User: What surface does my nanobody cover on its target, a STAS/SEC14 domain-containing protein from Cytophagales?

Target: MIENSTIQLQYRPDLHVLVARWTAQSASDAIEAGYQALEQATQQYQAHRLLVDVRRRPVPTPEQAHWIAHVWLPQVAAACSPVRLRLAYLLSPAYEHSLQNAPSLQPSLQAVLAPNLPYDLRTFVEESAAMEWLQQG

Starting nanobody: EVQLVESGGGLVQAGESLRLSCAASGSIAGANFLGWYRQPPGKQREGVAAIIPGDEPHYAESVKGRFAISKANAKNTVYLQMNSLRPEDTAVYYCKVRLEGQTYWGQGTQVTVSS

The predicted pose of the binder on its target:
């Protein structure tokens, strides 16, 4: 298990899923550190199925969302090749609503949902559905 | 430190088969990643096939159904069987092993497929 004050990381070898849970609704300046820790754990475990629980994380700034969409995700996906990276983001309904009502975040949201990406990414409001979907691919 | 040496490359005609071997200087039984990558002329290195413990073998879409990765722990060797070769499979092929937190690469073997 890899932990820091922002994110808890646990690899589930029985499910072949790396579980990442943001544990605090802290300042948004910790988001990049959490993603760095997640990338390190992905490499450590050679994991390619990630549950990313952001229900307690603040909505990212537009700069952070751009970095996640255009730098972090492509970088991790390339490191997983030829194994395809698969991410399930676990959102609260309120978090999902906040994203949808943030015009400055829409370009980054559309980028991660575009066709022909080198990864699979979906959002969920129920953890069991997210875990089932991760294990199907 | 583990050294990896690829072999089995060469010049073949489209439709033919080749088997690549990657001989390791030490045990690969504990590896959490074994894979083949390739670098086509003038292009970036790309993943071809991988073994991760607990998973079915993984393949790039362009090679599924034609290539098969396997290993023989007793021989410390990783294999890539390449069937129905196409000119676009022309590349230098590299072996990668991740073991005990360290990543090792071979020096590569050339595969050239003529039409």
């Amino acid at each position: 298990m890899i932990e820091n004050s922002t994110i808890q990381l646990q690899y589930r070898p029985d499910l072949h899923v790396l579980v990442a849970r943001w544990t605090a609704q802290s300042a948004s300046d910790a988001i990049e550190a959490g993603y760095q820790a997640l990338e390190q754990a992905t490499q450590q475990y050679q994991a390619h199925r990630l549950l990313v629980d952001v229900r307690r994380r603040p909505v990212p700034t537009p700069e952070q969302a751009h970095w996640i969409a255009h730098v972090w995700l492509p970088q991790v996906a390339a490191a997983c090749s030829p194994v395809r990276l698969r991410l399930a983001y676990l959102l609260s309904p309120a978090y999902e609503h906040s994203l949808q009502n943030a015009p400055s975040l829409q370009p980054s949201l559309q980028a991660v949902l575009a066709p022909n990406l080198p990864y699979d990414l979906r959002t969920f409001v129920e953890e069991s559905a997210a875990m089932e979907w991760l294990q199907q691919g | 430190e583990v050294q990896l040496v690829e072999s089995g490359g060469g010049l073949v005609q489209a439709g033919e088969s080749l088997r690549l071997s990657c001989a390791a200087s030490g045990s690969i039984a504990g590896a959490n990643f074994l894979g083949w990558y390739r670098q086509p002329p003038g292009k970036q290195r790309e993943g071809v096939a991988a073994i991760i413990p607990g998973d079915e073998p993984h393949y790039a879409e362009s090679v599924k159904g034609r290539f098969a990765i396997s290993k023989a722990n007793a021989k410390n060797t990783v294999y890539l069987q390449m069937n129905s070769l196409r000119p676009e499979d022309t590349a230098v092929y590299y072996c990668k092993v991740r073991l005990e937190g360290q990543t090792y690469w071979g020096q590569g073997t050339q595969v050239t497929v003529s039409s």

Reply: It covers a patch built largely from target loops, including Q46, H48 and S81 to V83, with R49 on a strand alongside. Binder F33 and R98 lie against Q46, while Y37, A50, I52 and H58 cover the nonpolar P82 and V83. Binder D55 reaches H48 and R49. Numbering is sequential along each chain, with no antibody scheme. All structures and binding effects here are computed, not measured.

User: Binder R98 rests on target Q46, N32 grazes target Q44 to Q46, and G101 has no stable contact. Is N32D+R98Y+G101R a gain or a loss?

Reply: A large predicted loss. No reliable binding pose emerges, so the contacts cannot show which substitution is responsible.

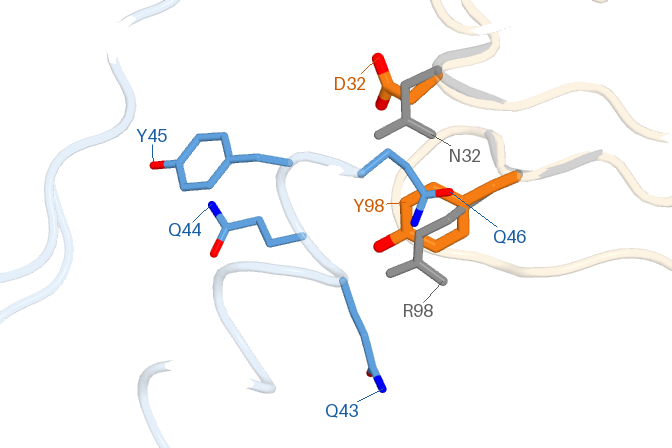
R98Y and N32D overlaid on the earlier pose near target Q43 to Q46, with old side chains gray, new ones orange and target residues blue. In every panel, a dashed line is a polar contact in that particular model; the text counts only contacts that most of the models share.

User: Is R98Y+L99I+G101R predicted to bind better? Of these CDR3 residues, only R98 steadily touches the target, at Q46.

Reply: No, predicted worse, and its placement is uncertain. Both designs so far share R98Y and G101R, but neither separates them.

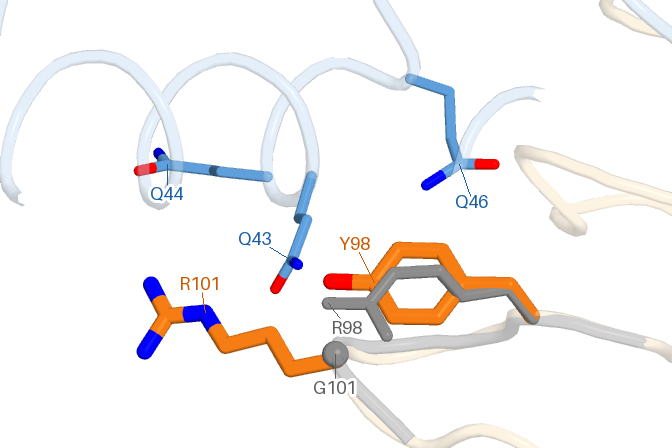
R98Y and G101R overlaid on the earlier pose near target Q43, Q44 and Q46.

User: Could N32S+H58Y+R98N weaken the interaction? H58 sits against target V83 and R98 against target Q46, which N32 brushes.

Reply: Yes, it is expected to weaken it greatly. The model finds no convincing pose, leaving the cause open.

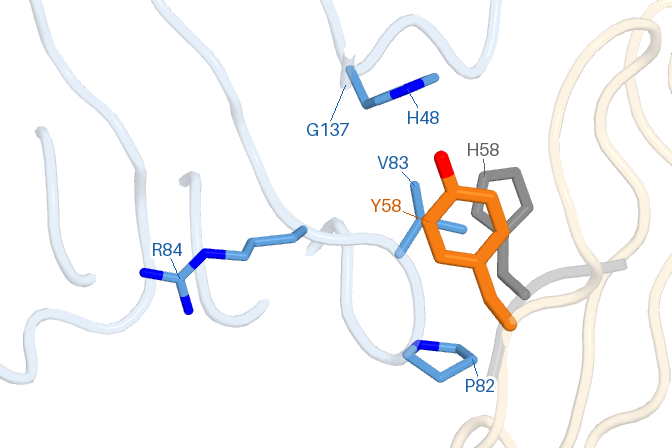
H58Y beside target H48, P82, V83 and R84.

User: Does binding go down with F33L+R98N+L99I? F33 and R98 both lean on target Q46, while L99 has no regular partner.

Reply: No, predicted binding goes up, making this the current lead. L33 and N98 keep contact with target Q46, N98 adds a hydrogen bond to the backbone of target Q44, and I99 stays off the interface. A short amide may fit this polar edge better than a long arginine, though no substitution can be credited alone.

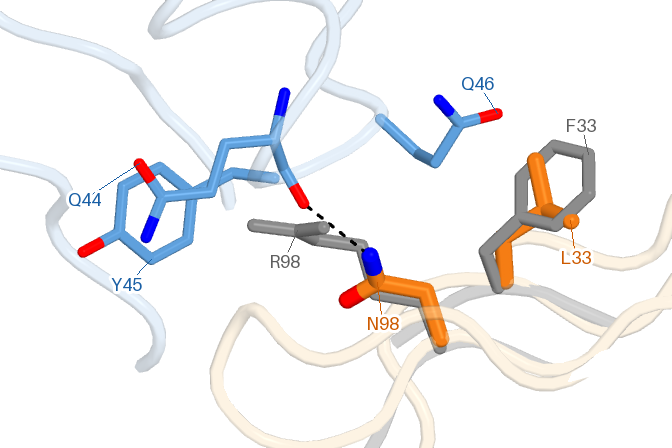
R98N and F33L near target Q44, Y45 and Q46, with the old binder overlaid on the new pose.

User: Tell me whether adding D55M+T103Y gains or loses affinity. D55 hydrogen-bonds to target H48 and forms a salt bridge with R49; T103 skims target Q44 and Q46.

Reply: It loses much of its predicted affinity and has no dependable pose. Methionine cannot replace aspartate's charge, but added bulk at either position could also be responsible.

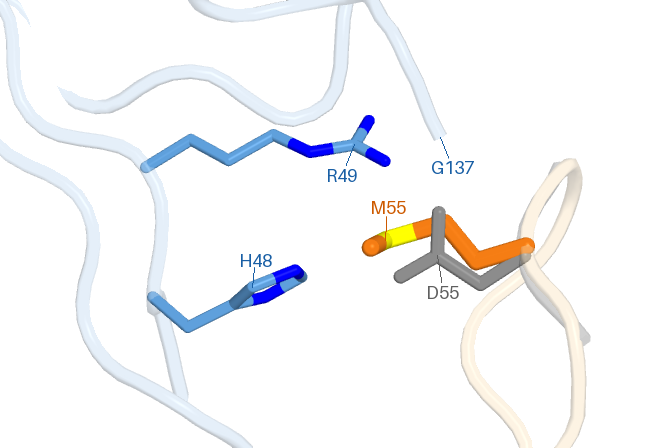
D55M overlaid on the earlier pose near target H48, R49 and G137.

User: Is N32D+E56W a gain or a loss? In the current lead, N32 lightly touches target Y11 and Y45, and E56 has no lasting contact.

Reply: A predicted loss. D32 grazes only target Y11, and W56 finds no partner. Such small contact changes do not explain the result.

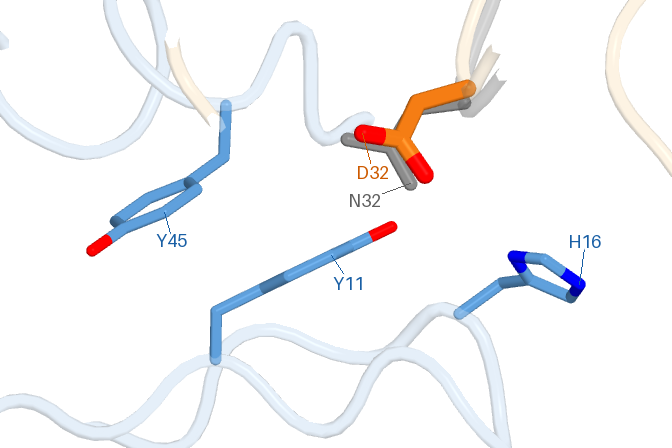
N32D near target Y11, H16 and Y45.

User: Is P53A+D55L the better binder? P53 rests on target H16, and D55 bonds with target H48 and R49.

Reply: No, predicted worse. A53 only brushes target H16, which L55 now contacts, and binder Y37 settles against target P82. These gains may not repay losing both the rigid proline ring and the polar bonds.

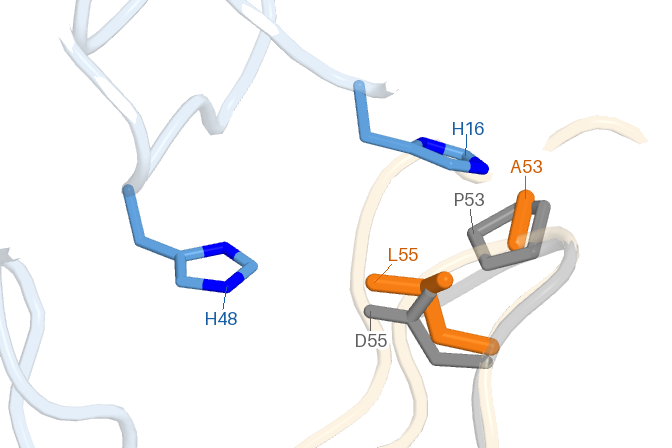
D55L and P53A near target H16 and H48, with the old binder overlaid on the new pose.

User: Could K96G+G101N weaken binding? K96 hydrogen-bonds to target Q46, and G101 just reaches target Q44 and Y45.

Reply: Yes, weaker binding is predicted. N101 lies against target Y45, but G96 holds no contact. The lysine's hydrogen bond is plausibly worth more than the new packing.

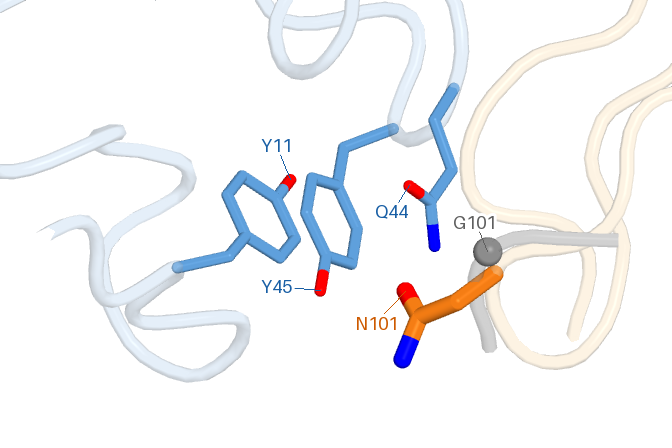
G101N near target Y11, Q44 and Y45.

User: Does binding go down with N32D+E56W+G101R? N32 and G101 make glancing contacts around target Y45; E56 makes no steady ones.

Reply: Yes, predicted binding falls steeply. None of the new residues engages the target, although binder Y37 gains contact with target P82. N32D+E56W alone costs less, which points to G101R, perhaps because a long, charged side chain fits poorly there.

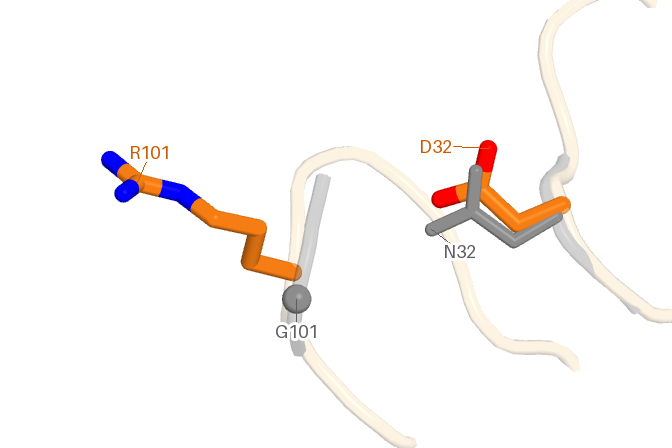
G101R and N32D, with the old binder overlaid on the new pose and no target residue near enough to draw.

User: Does L33T+Y59L gain or lose affinity? L33 sits against target Q46, and Y59 skims target P82.

Reply: It loses heavily in the prediction, with no trustworthy pose. The smaller, polar threonine might cover Q46 less well, but Y59L could also contribute.

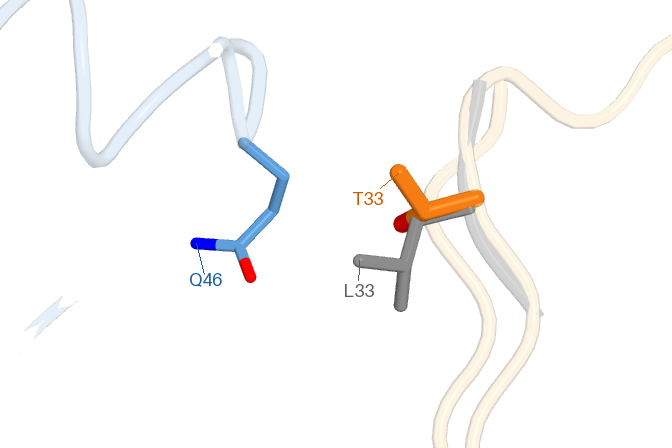
L33T beside target Q46.

User: Is N32S+H58Y+E100N a gain or a loss? N32 grazes target Y11 and Y45, H58 covers target V83, and E100 has no consistent partner.

Reply: A computed loss. Y58 hydrogen-bonds to target H48 and covers P82 and V83, while S32 brushes target Y45 and N100 remains free. The richer contacts do not explain the decline.

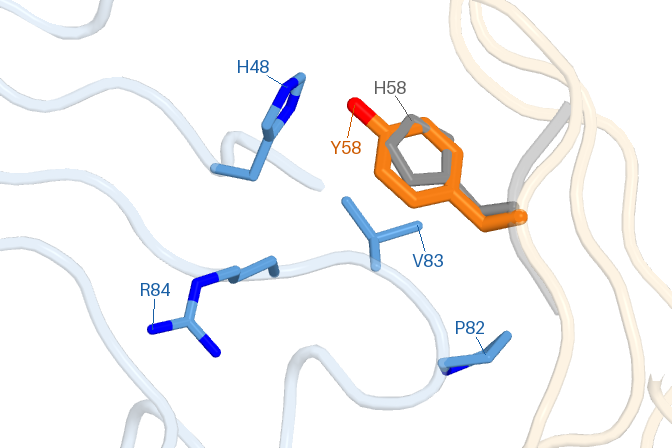
H58Y among target H48, P82, V83 and R84.

User: Is I52N+D55A+K96Y predicted to bind better? I52 nestles against target H48 and V83, D55 bonds to target H48 and R49, and K96 to target Q46.

Reply: No, predicted far worse, without a clear pose. Removing nonpolar packing and polar bonds together probably leaves too little to hold the interface.

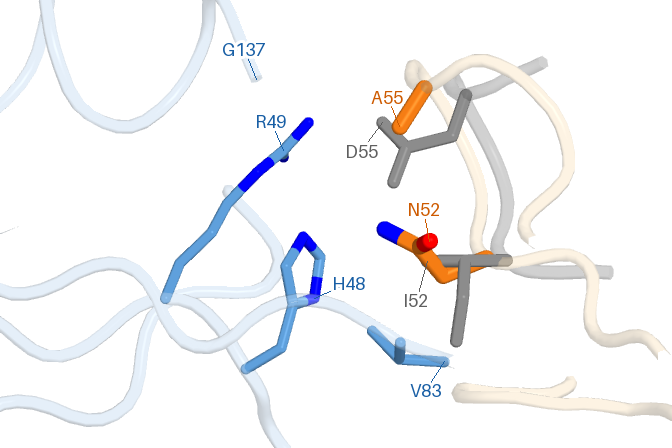
I52N and D55A near target H48, R49 and V83.

User: Could P53R+T103F weaken the interaction? P53 lies on target H16, and T103 faintly touches target Q44 and Q46.

Reply: Yes, a severe weakening is expected. No pose is reliable, so repulsion between the new arginine and target R49 is only a guess.

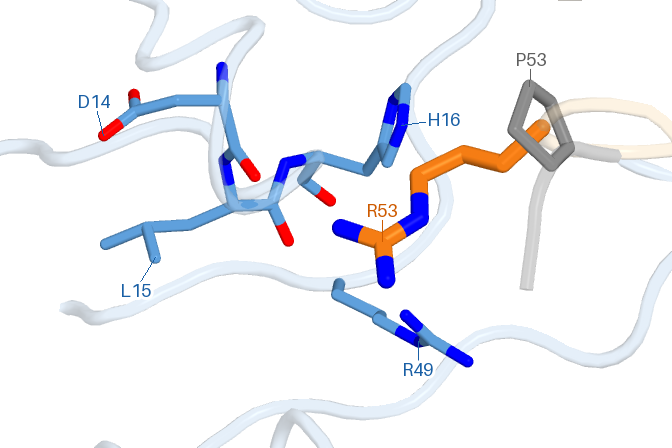
P53R overlaid on the earlier pose near target D14, L15, H16 and R49.

User: Does binding go down with D55G+E56W? D55 bonds to target H48 and R49, while E56 lacks a steady partner.

Reply: No, predicted binding rises, and both substitutions join the current lead. G55 only grazes target R49, and W56 has no stable contact. Elsewhere, binder N32 gains a hydrogen bond to target Y11, and binder Y37 meets target P82. Glycine may let CDR2 relax and the nanobody seat better, making the salt bridge dispensable.

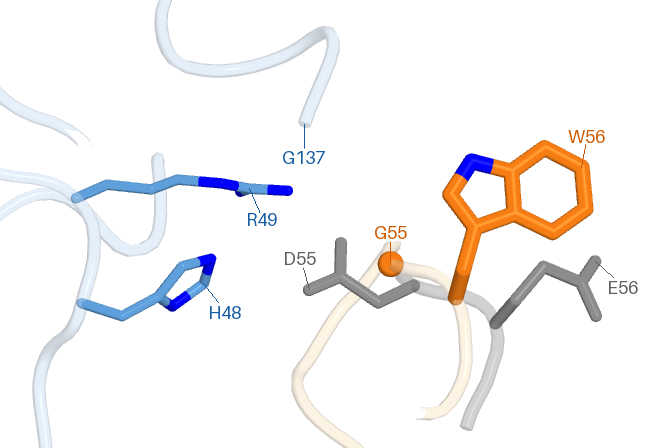
D55G and E56W near target H48, R49 and G137.

User: Tell me whether P53G+H58Y+E100N gains or loses affinity. P53 contacts target H16, H58 contacts target V83, and E100 now brushes target Y45.

Reply: Predicted affinity drops sharply. Y58 and N100 keep those contacts, but G53 hardly reaches H16, and binder A50 leaves target P82. Three consecutive glycines might make CDR2 too floppy.

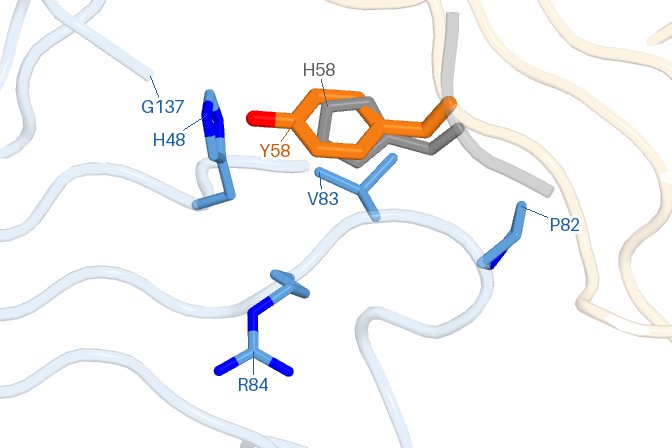
H58Y near target H48, P82, V83 and R84.

User: Is I52W+G54N+G55W a gain or a loss? I52 fits against target H48 and V83, and both glycines skim target R49.

Reply: A large predicted loss, with no settled pose. Two tryptophans may overcrowd this turn, and replacing its glycines could strain the backbone.

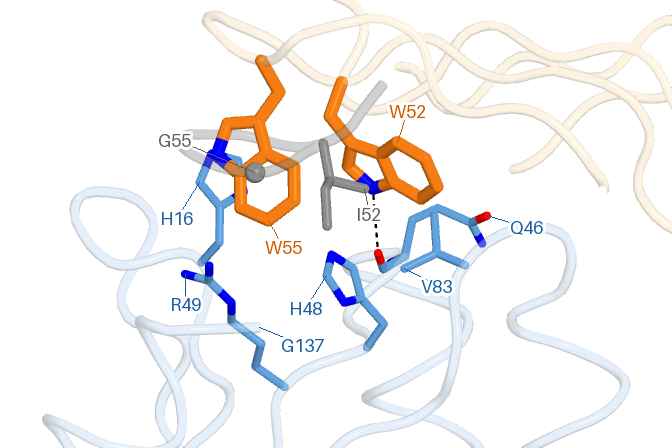
I52W and G55W near target H16, H48, R49 and V83.

User: Is N98Y+E100K the better binder? N98 hydrogen-bonds to the target's Q44 backbone and lies against Y45 and Q46; E100 grazes target Y45.

Reply: No, predicted far worse. Y98 keeps those contacts, but K100 has no steady partner, binder N32 loses target Y11, and binder L33 loses target Q46. The larger ring or the charge reversal may displace CDR1.

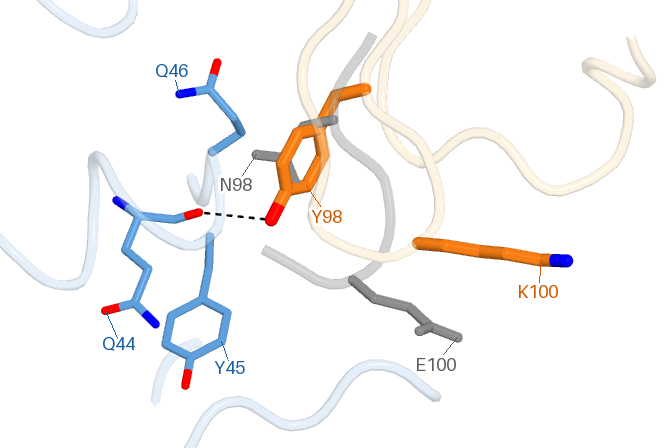
N98Y and E100K near target Q44, Y45 and Q46.

User: Could N32D+P57I+N98Y weaken binding? N32 rests on target Y11 and hydrogen-bonds to it and the Y45 backbone. P57 has no regular contact, and N98 engages target Q44 to Q46.

Reply: Unlikely; it is predicted to strengthen binding and becomes the current lead. D32 hydrogen-bonds to target H16, Y98 lies on target Q46, and binder T103 gains a hydrogen bond to Q46. Binder L33 and A50 lose their packing. Since N32D and N98Y also occur in losing designs, the benefit probably depends on the combination, perhaps through a shift that lets aspartate accept a hydrogen bond from histidine.

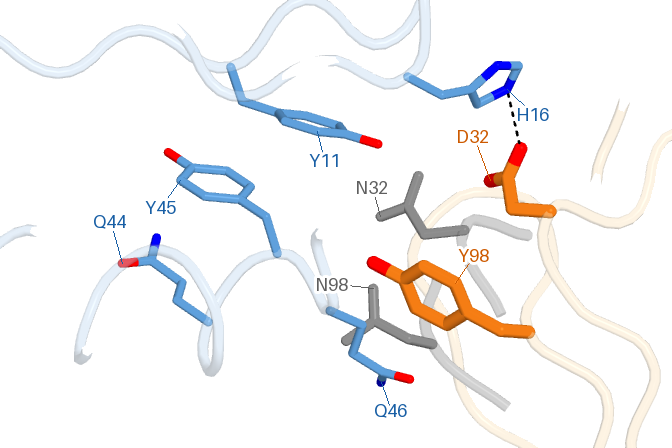
N98Y and N32D near target Y11, H16 and Q44 to Q46.

User: Which design is best overall?

Reply: The current lead, carrying N32D+F33L+D55G+E56W+P57I+R98Y+L99I. It is predicted to bind far better than the starting nanobody, with a confidently modelled interface.

Final nanobody: EVQLVESGGGLVQAGESLRLSCAASGSIAGADLLGWYRQPPGKQREGVAAIIPGGWIHYAESVKGRFAISKANAKNTVYLQMNSLRPEDTAVYYCKVYIEGQTYWGQGTQVTVSS

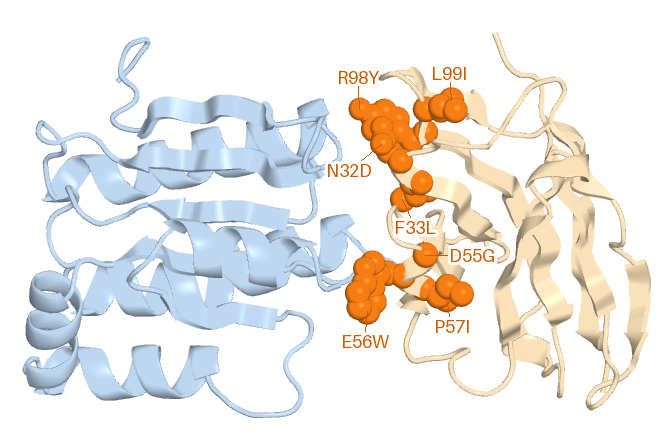
The whole final complex, with the target pale blue, the binder pale orange and side chains that differ from the start as orange spheres.

User: What does this target want from a binder?

Reply: The predictions favor surrounding target Q46 with hydrogen-bonding partners, binder K96 and T103, plus a side chain to lie against it, here Y98. Target H16 takes a hydrogen bond from binder D32 and packing from the compact P53 ring.

Target P82 and V83 suit nonpolar or aromatic cover from binder Y37, I52 and H58. I52 also meets target H48, and H58 hydrogen-bonds to the target's R84 backbone. Nearby, a flexible G55 paired with an aromatic W56 is favored, and in the final model that tryptophan rests on target Q136 and G137.

The predictions argue against arginine at binder position 101. They also disfavor designs with tyrosine at 58, bulky residues at 55 or 103, or replacements for I52, P53 or K96, though that evidence comes only from combined substitutions. They favor overall fit above any single contact: a design can add a hydrogen bond and fare worse, or give up a salt bridge and fare better.